The target is a DUF3019 domain-containing protein from Colwelliaceae, and the sequence used may be just one domain of it. Its binding site is a set of strands and neighboring loops, rich in aromatic side chains. The binder was a 118-residue nanobody.

Target sequence: MFSKWDIGVVLLTYGFFSTFTVSAQQQPATIMLSTNLSAMPAKCITLTQGRQCFASVTLRWQAPVKGNYCIYQEGKKQALDCWYNQQQNTTTFEFESSKSLQYKLVAYDQDQVIAHALIEVSWVHEASPRKRRWRLF

Starting nanobody: QVQLQESGGGLVQAGGSLRLSCAASGYPFSELHFGWYRQAPGKEREFVAAITFRGRTFYADSVKGRFTISRDNAKNTVYLQMNSLKPEDTAVYYCAASPDNPFTFDYWGQGTQVTVSS

In silico complex, binder last:
């Protein structure tokens, strides 16, 4: 049970514990960009299904804060490209694939994938009918 | 396994230059990312510079404009050219390598001492 002055001390203590909601960061000048990873072109068209499609592709990325970022092709351990203490950039590479490939933007400061891009491979003609259509027999 | 051997450390006066070398073996050199880190007594190890397998370079703000990282794929060697050296550059310098990315490194050299006298 609090006395009058004990209550005052408790209130002062709680008053001094007023929220340090310093969650509001005093960040100077950092421009908050939206998170994005995009490819240009995002489509590669080959004549016939199953053929390698070739394109010079530029990936453009941006992130909400400066940091360390890499782009990976999904399923590959080695990064396609990486940037130190940046918030946006581009990389250009020679795409060669017979199938659509996905790419991911990784934020290393947060150990997190933050965006994806797809480079779609499509074709004008389907592959020839399978000689193995009889394998069920 | 990647093996890394640093060389070129030593004593130098402030304002001087040194070039560190890192010979790498045991993995295809052209597929590796490399970094240089340093650790002064009583301090945490800090990033100095990195170079990707594609040759893109990165620098800590404290060394930008003074230090240059480079690679020679024919000699399987990474270099750190250090110019305009300051007493605060005094540290053990470590070469690091990774097949995956230039921010987290799996393989480390023994380190080479750089001492910058005033």
């Amino acid at each position: 049970m609090f006395s009058k002055w004990d209550i005052g001390v408790v209130l002062l203590t709680y008053g001094f514990f007023s929220t340090f909601t310093v969650s509001a960061q005093q960040q100077p000048a950092t421009i908050m960009l939206s998170t994005n990873l995009s490819a240009m072109p995002a489509k590669c068209i080959t004549l016939t299904q199953g053929r390698q499609c070739f394109a010079s592709v530029t990936l453009r990325w941006q992130a909400p804060v400066k940091g360390n970022y890499c782009i990976y092709q999904e399923g590959k351990k080695q990064a396609l490209d990486c940037w130190y203490n940046q918030q946006q950039n581009t990389t250009t590479f020679e795409f060669e694939s017979s199938k659509s490939l996905q790419y991911k933007l990784v934020a290393y400061d947060q150990d997190q994938v933050i965006a994806h891009a797809l480079i779609e491979v499509s074709w004008v003609h389907e592959a020839s009918p399978r000689k193995r259509r009889w394998r069920l027999f | 396994q990647v093996q890394l051997q640093e060389s070129g450390g030593g004593l130098v006066q402030a304002g001087g230059s040194l070039r560190l070398s890192c010979a790498a073996s045991g993995y295809p050199f052209s597929e590796l990312h490399f970094g240089w880190y340093r650790q002064a007594p009583g301090k945490e190890r800090e990033f100095v510079a990195a170079i990707t397998f594609r040759g893109r370079t990165f620098y800590a703000d404290s060394v930008k404009g003074r230090f240059t990282i480079s690679r020679d794929n024919a000699k399987n060697t990474v270099y750190l050219q250090m110019n305009s050296l300051k007493p605060e550059d005094t540290a053990v310098y470590y070469c690091a390598a990774s097949p995956d990315n230039p921010f987290t490194f799996d393989y480390w050299g023994q380190g080479t001492q750089v001492t910058v006298s005033s």

All structures and outcomes here were computed from modelled interfaces, not measured. Numbering runs sequentially along each chain, with no antibody scheme.

At the start, the nanobody's CDR2 loop lay along target residues Q78 to Y84, while CDR3 placed F103 among target N68, C70, C82, W83, Y84 and Y108.

## Variant 1: R56T

For R56T, the model expected binding to hold. In CDR2, arginine had formed a salt bridge with target D81 and rested against W83. Threonine only grazed target D81 and C82, while binder T104 gained a hydrogen bond to target Y108. The salt bridge looked dispensable, but the starting design stayed.

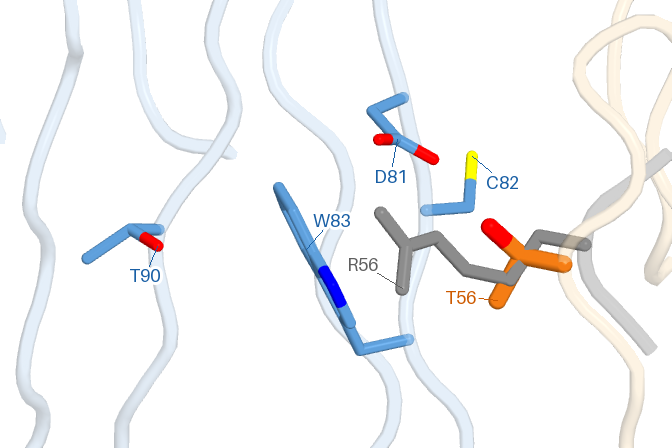
R56T beside target D81, C82 and W83, with the old side chain gray, the new one orange and target residues blue. Here and below, any dashes link polar atoms that lie close in one sampled model; some don't hold up in repeat predictions, and the text doesn't count them.

## Variant 2: P102S+T104K

In the prediction, P102S+T104K seemed to hurt binding. In CDR3, P102 had leaned on target C82, while T104 had no steady partner. The variant could not be placed confidently, so blaming the loss of proline's rigid, nonpolar ring is only a guess.

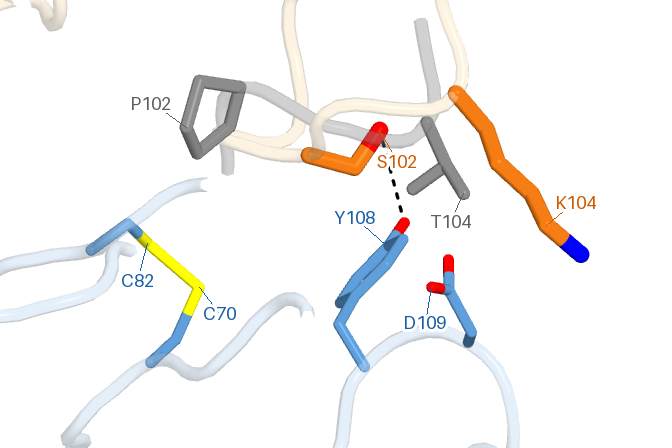
P102S+T104K near target C70, C82 and Y108.

## Variant 3: F103R

Per the model, F103R probably lowered affinity sharply. No reliable pose emerged, but a flexible, charged arginine would plausibly be a poor substitute for a flat ring nestled among the target's cysteines and aromatics.

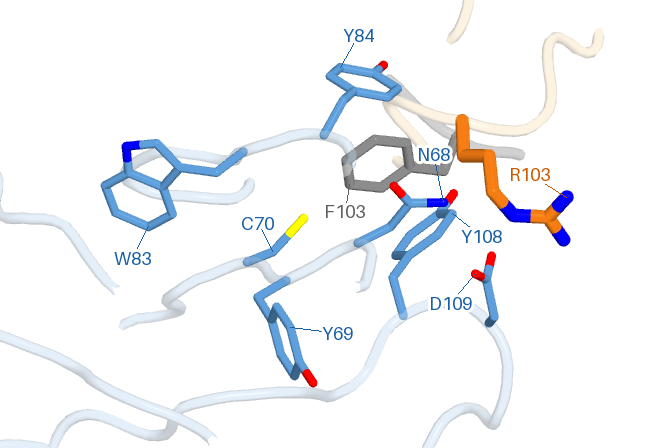
F103R among target N68, C70, W83, Y84 and Y108.

## Variant 4: E31N+N101L

Our model suggested that E31N+N101L hindered recognition of the target. The backbone of CDR1's E31 had hydrogen-bonded to target Q78, and CDR3's N101 to target Y108. Leucine's side chain cannot hydrogen-bond, but with two mutations and an uncertain pose, the cause remained open.

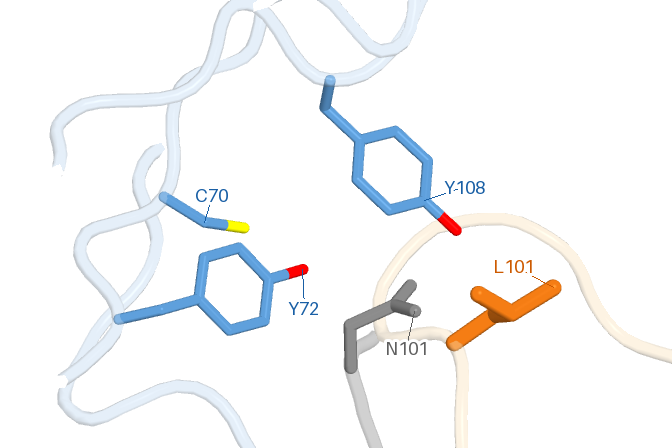
N101L near target C70, Y72 and Y108.

## Variant 5: R56E+Y59K

For R56E+Y59K, the model expected little change in binding, and neither was kept. The nanobody adopted a different pose: position 56 gave up the acidic target D81, hydrogen-bonding to target Y72 and resting on Y108 instead. Binder position 59 only brushed target Y84 before and after.

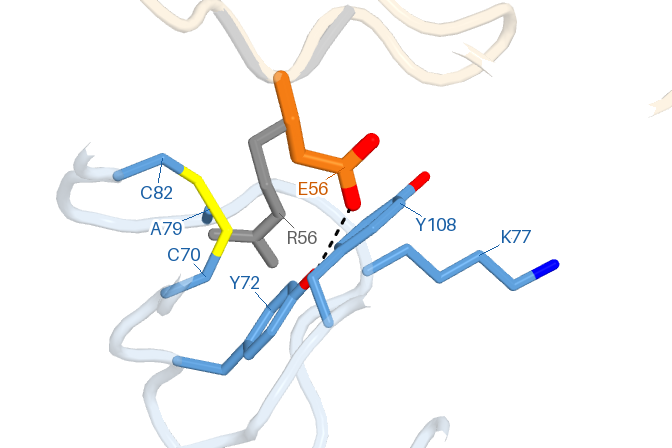
R56E near target Y72 and Y108, with the old binder laid onto the new pose.

## Variant 6: F53S+R56S

F53S+R56S seemed to weaken predicted binding. Binder F53 had lain against target Q78, and R56 against target D81 and W83. The new pose was unreliable. Since position 56 had tolerated threonine, losing the ring at 53 is the likelier cause, though it was not tested alone.

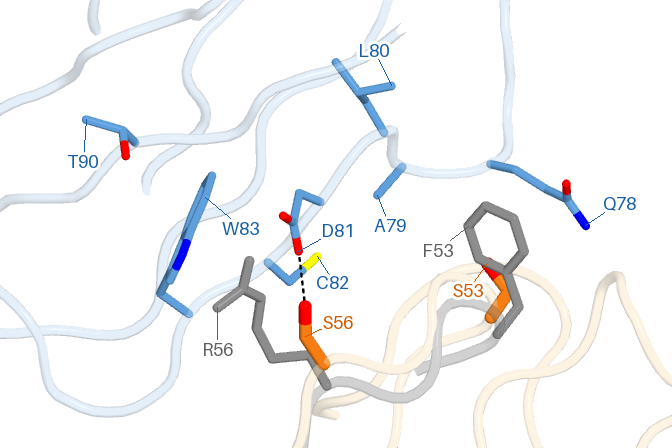
F53S+R56S near target Q78, D81 and W83.

## Variant 7: F58N

Per the model, F58N probably boosted affinity greatly, making it the best design so far. In CDR2, phenylalanine had covered target C82, W83 and Y84, whereas asparagine touched only Y84. Binder A50 and T52 now also met target Y84, and binder E31 settled against target Q78, although binder F103 lost its contact with target C82. The smaller side chain may have let CDR2 sit closer.

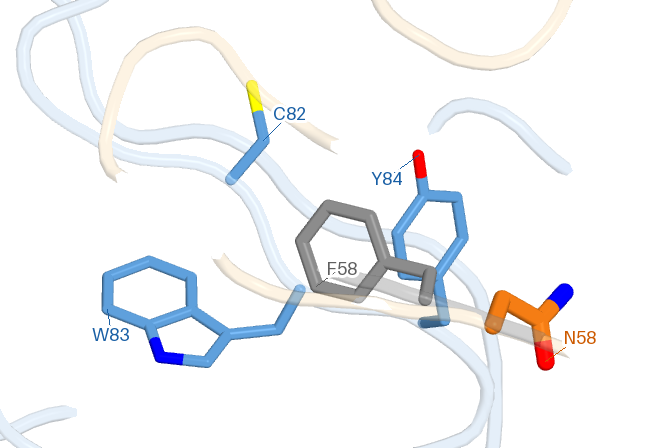
F58N beside target C82, W83 and Y84.

## Variant 8: F53H+P102I

Our model suggested that F53H+P102I enhanced recognition, and both joined F58N. Binder F53 had been resting on target A79 and L80. Histidine kept a ring against L80 and added a hydrogen bond to target Q78. Isoleucine retained proline's contact with target C82 but not those with Y84.

Elsewhere, binder R56 gained a hydrogen bond to the backbone of target T90, and framework F47 replaced binder A50 and T52 against target Y84. Neither mutation can take the credit alone.

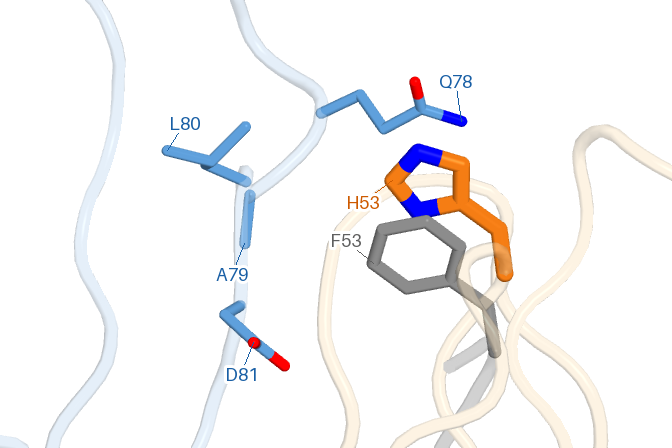
F53H beside target Q78, A79 and L80.

## Variant 9: N58K+N101S

For N58K+N101S, the model expected binding to fall steeply. In the best design so far, binder N58 hydrogen-bonded to the target backbone at C82 and Y84, and binder N101 to target Y72 and Y108. No trustworthy pose was found, but lysine may be too long, and serine too short, to replace those amides.

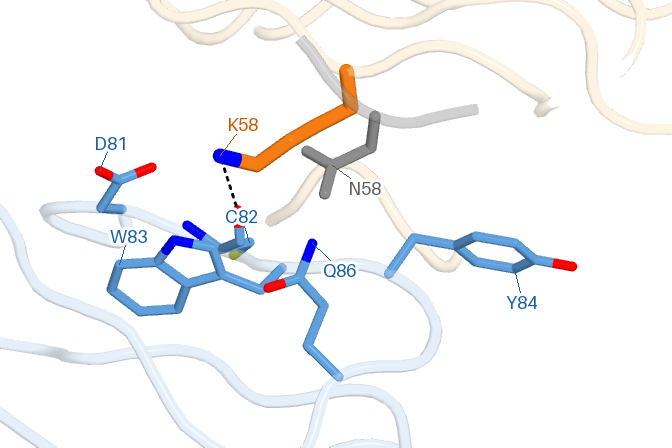
N58K near target C82, W83 and Y84.

## Variant 10: R54S+I102L

In the prediction, R54S+I102L seemed to hurt binding badly. CDR2's R54 had reached target L80, F93 and the backbone of T92, while serine scarcely reached L80. Binder H53 and N58 also lost hydrogen bonds. Leucine still met target C82, which points toward the missing arginine without proving it responsible.

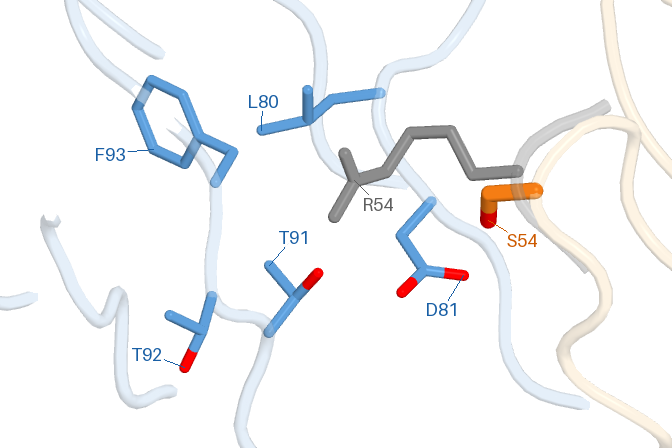
R54S near target L80, D81, T92 and F93.

## Variant 11: D100N+F103Y

Per the model, D100N+F103Y probably lowered affinity greatly. In CDR3, N100 preserved aspartate's contact with target K77 and its backbone hydrogen bond with target A79. Binder Y103 lost contact with target Y84 but hydrogen-bonded to the backbone of target Y69 and W83. The contacts do not readily explain so large a drop, though burying a hydroxyl can cost more than its bonds repay.

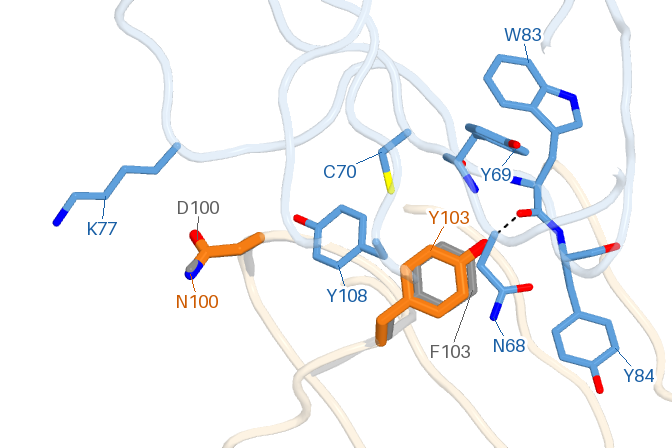
D100N+F103Y near target Y69, K77, W83 and Y84.

## Variant 12: H53K+R56K

Our model suggested that H53K+R56K hindered recognition. Binder K53 lost histidine's hydrogen bond to target Q78 and its contact with L80. Binder K56 still bonded to the backbone of target T90 but lost the D81 salt bridge and W83 contact. Binder E31, N58 and N101 lost hydrogen bonds too, suggesting a wider loosening.

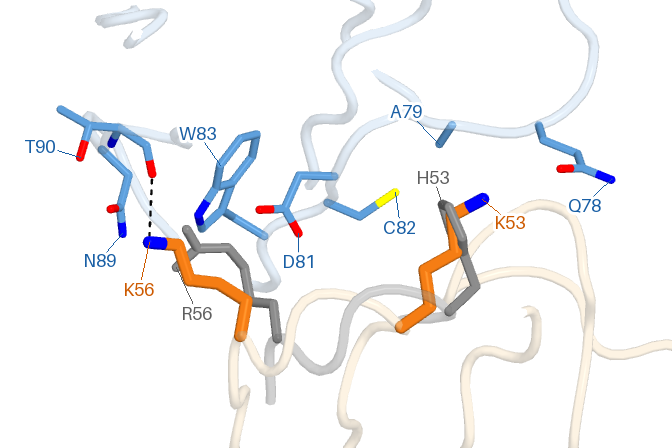
H53K+R56K near target Q78, D81, W83 and T90.

## Variant 13: T52R+D100N

For T52R+D100N, the model expected a large fall in binding. CDR2's T52 had sat against target C82, and binder D100 against target K77 and A79. The variant had no dependable pose. A bulky arginine may simply not fit where threonine did.

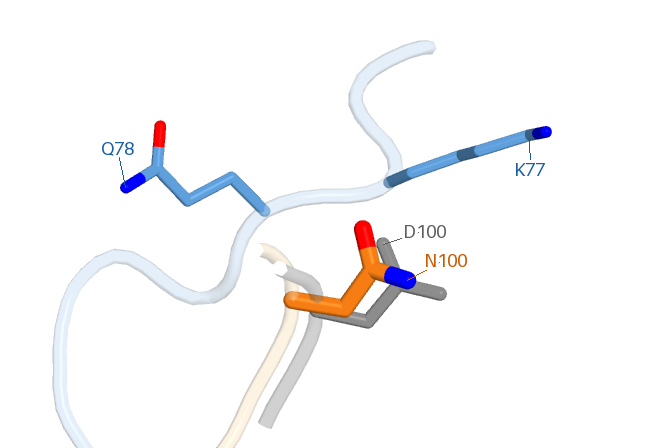
D100N near target K77 and Q78.

## Variant 14: H33F+D100Y

H33F+D100Y seemed to improve predicted binding, and both were carried forward. In CDR1, histidine had only skimmed target Q78 and A79, whereas the more hydrophobic phenylalanine pressed against both. Binder Y100 kept the existing contacts with target K77 and A79, and the backbone of binder P99 gained a hydrogen bond to target Q78.

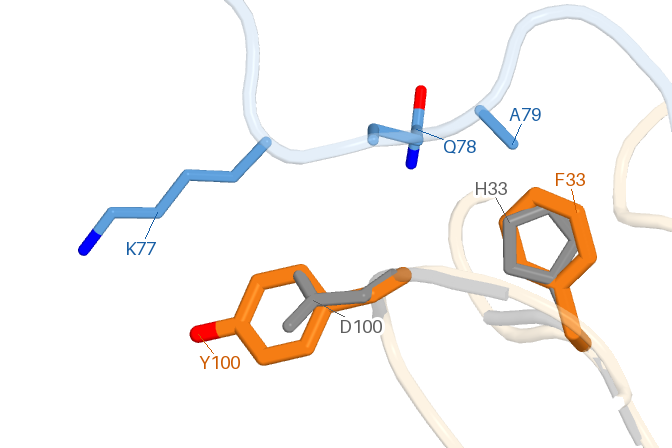
H33F+D100Y beside target K77, Q78 and A79.

## Variant 15: Y100N

Per the model, Y100N probably left affinity about the same, so tyrosine stayed. Like aspartate and tyrosine, asparagine touched target K77 and paired backbone to backbone with target A79, a bond that needs no particular side chain. This tolerance hints that H33F drove the previous gain, and that F103Y and T52R drove the losses seen alongside D100N, although the backgrounds differed.

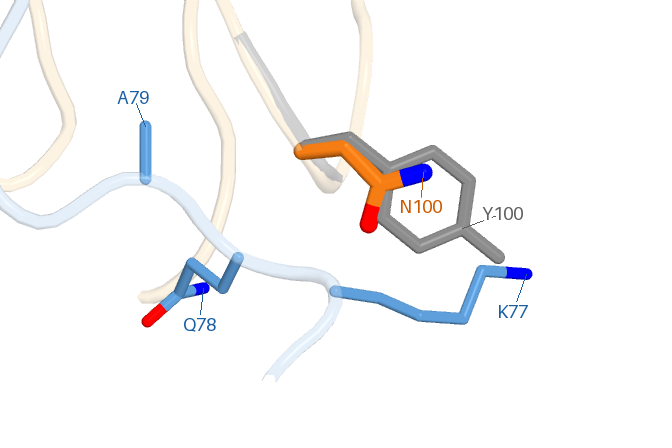
Y100N beside target K77, Q78 and A79.

## Variant 16: I102Y

Our model suggested that I102Y severely hindered recognition. Tyrosine kept isoleucine's contact with target C82 and added hydrogen bonds to the backbone of target C82 and W83. However, binder R54 lost its salt bridge with target D81, and binder R56 and N58 lost bonds to the target backbone at T90 and Y84. The large ring may have displaced CDR2.

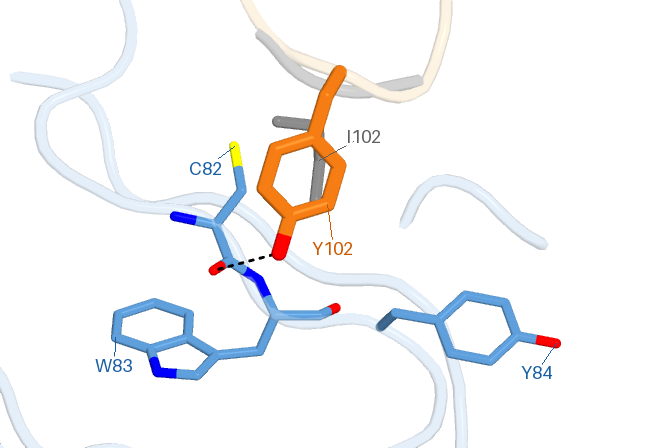
I102Y beside target C82, W83 and Y84.

## What this target wants

The best design overall was H33F+F53H+F58N+D100Y+P102I. It had a confidently modelled interface and was predicted to bind far better than the start.

Final nanobody: QVQLQESGGGLVQAGGSLRLSCAASGYPFSELFFGWYRQAPGKEREFVAAITHRGRTNYADSVKGRFTISRDNAKNTVYLQMNSLKPEDTAVYYCAASPYNIFTFDYWGQGTQVTVSS

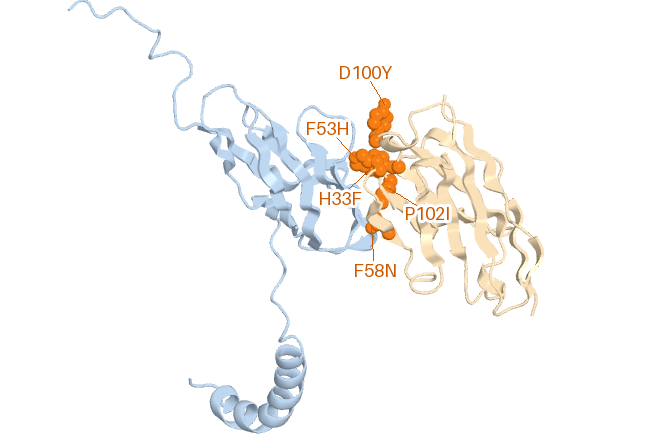
The final complex, with the target pale blue, the binder pale orange and side chains that differ from the start as orange spheres.

In CDR3, the predictions favor phenylalanine at 103, set among target C70, C82, Y84 and Y108, and a medium-sized nonpolar residue at 102 against target C82. In CDR2, they favor a small amide at 58 facing the target's backbone and probably a long arginine at 54 reaching target L80, D81 and T92. The target loop around Q78 appears to suit phenylalanine at binder position 33 and histidine at 53, and binder N101 seems worth keeping near target Y72, though these preferences rest on paired mutations.

Binder positions 56 and 100 look more forgiving. The predictions argue against arginine at 103, tyrosine at 102 and, less directly, tyrosine at 103, arginine at 52, or serine or lysine at 53. Above all, they favor preserving the fit of CDR2 and CDR3 together over adding hydrogen bonds at any one position.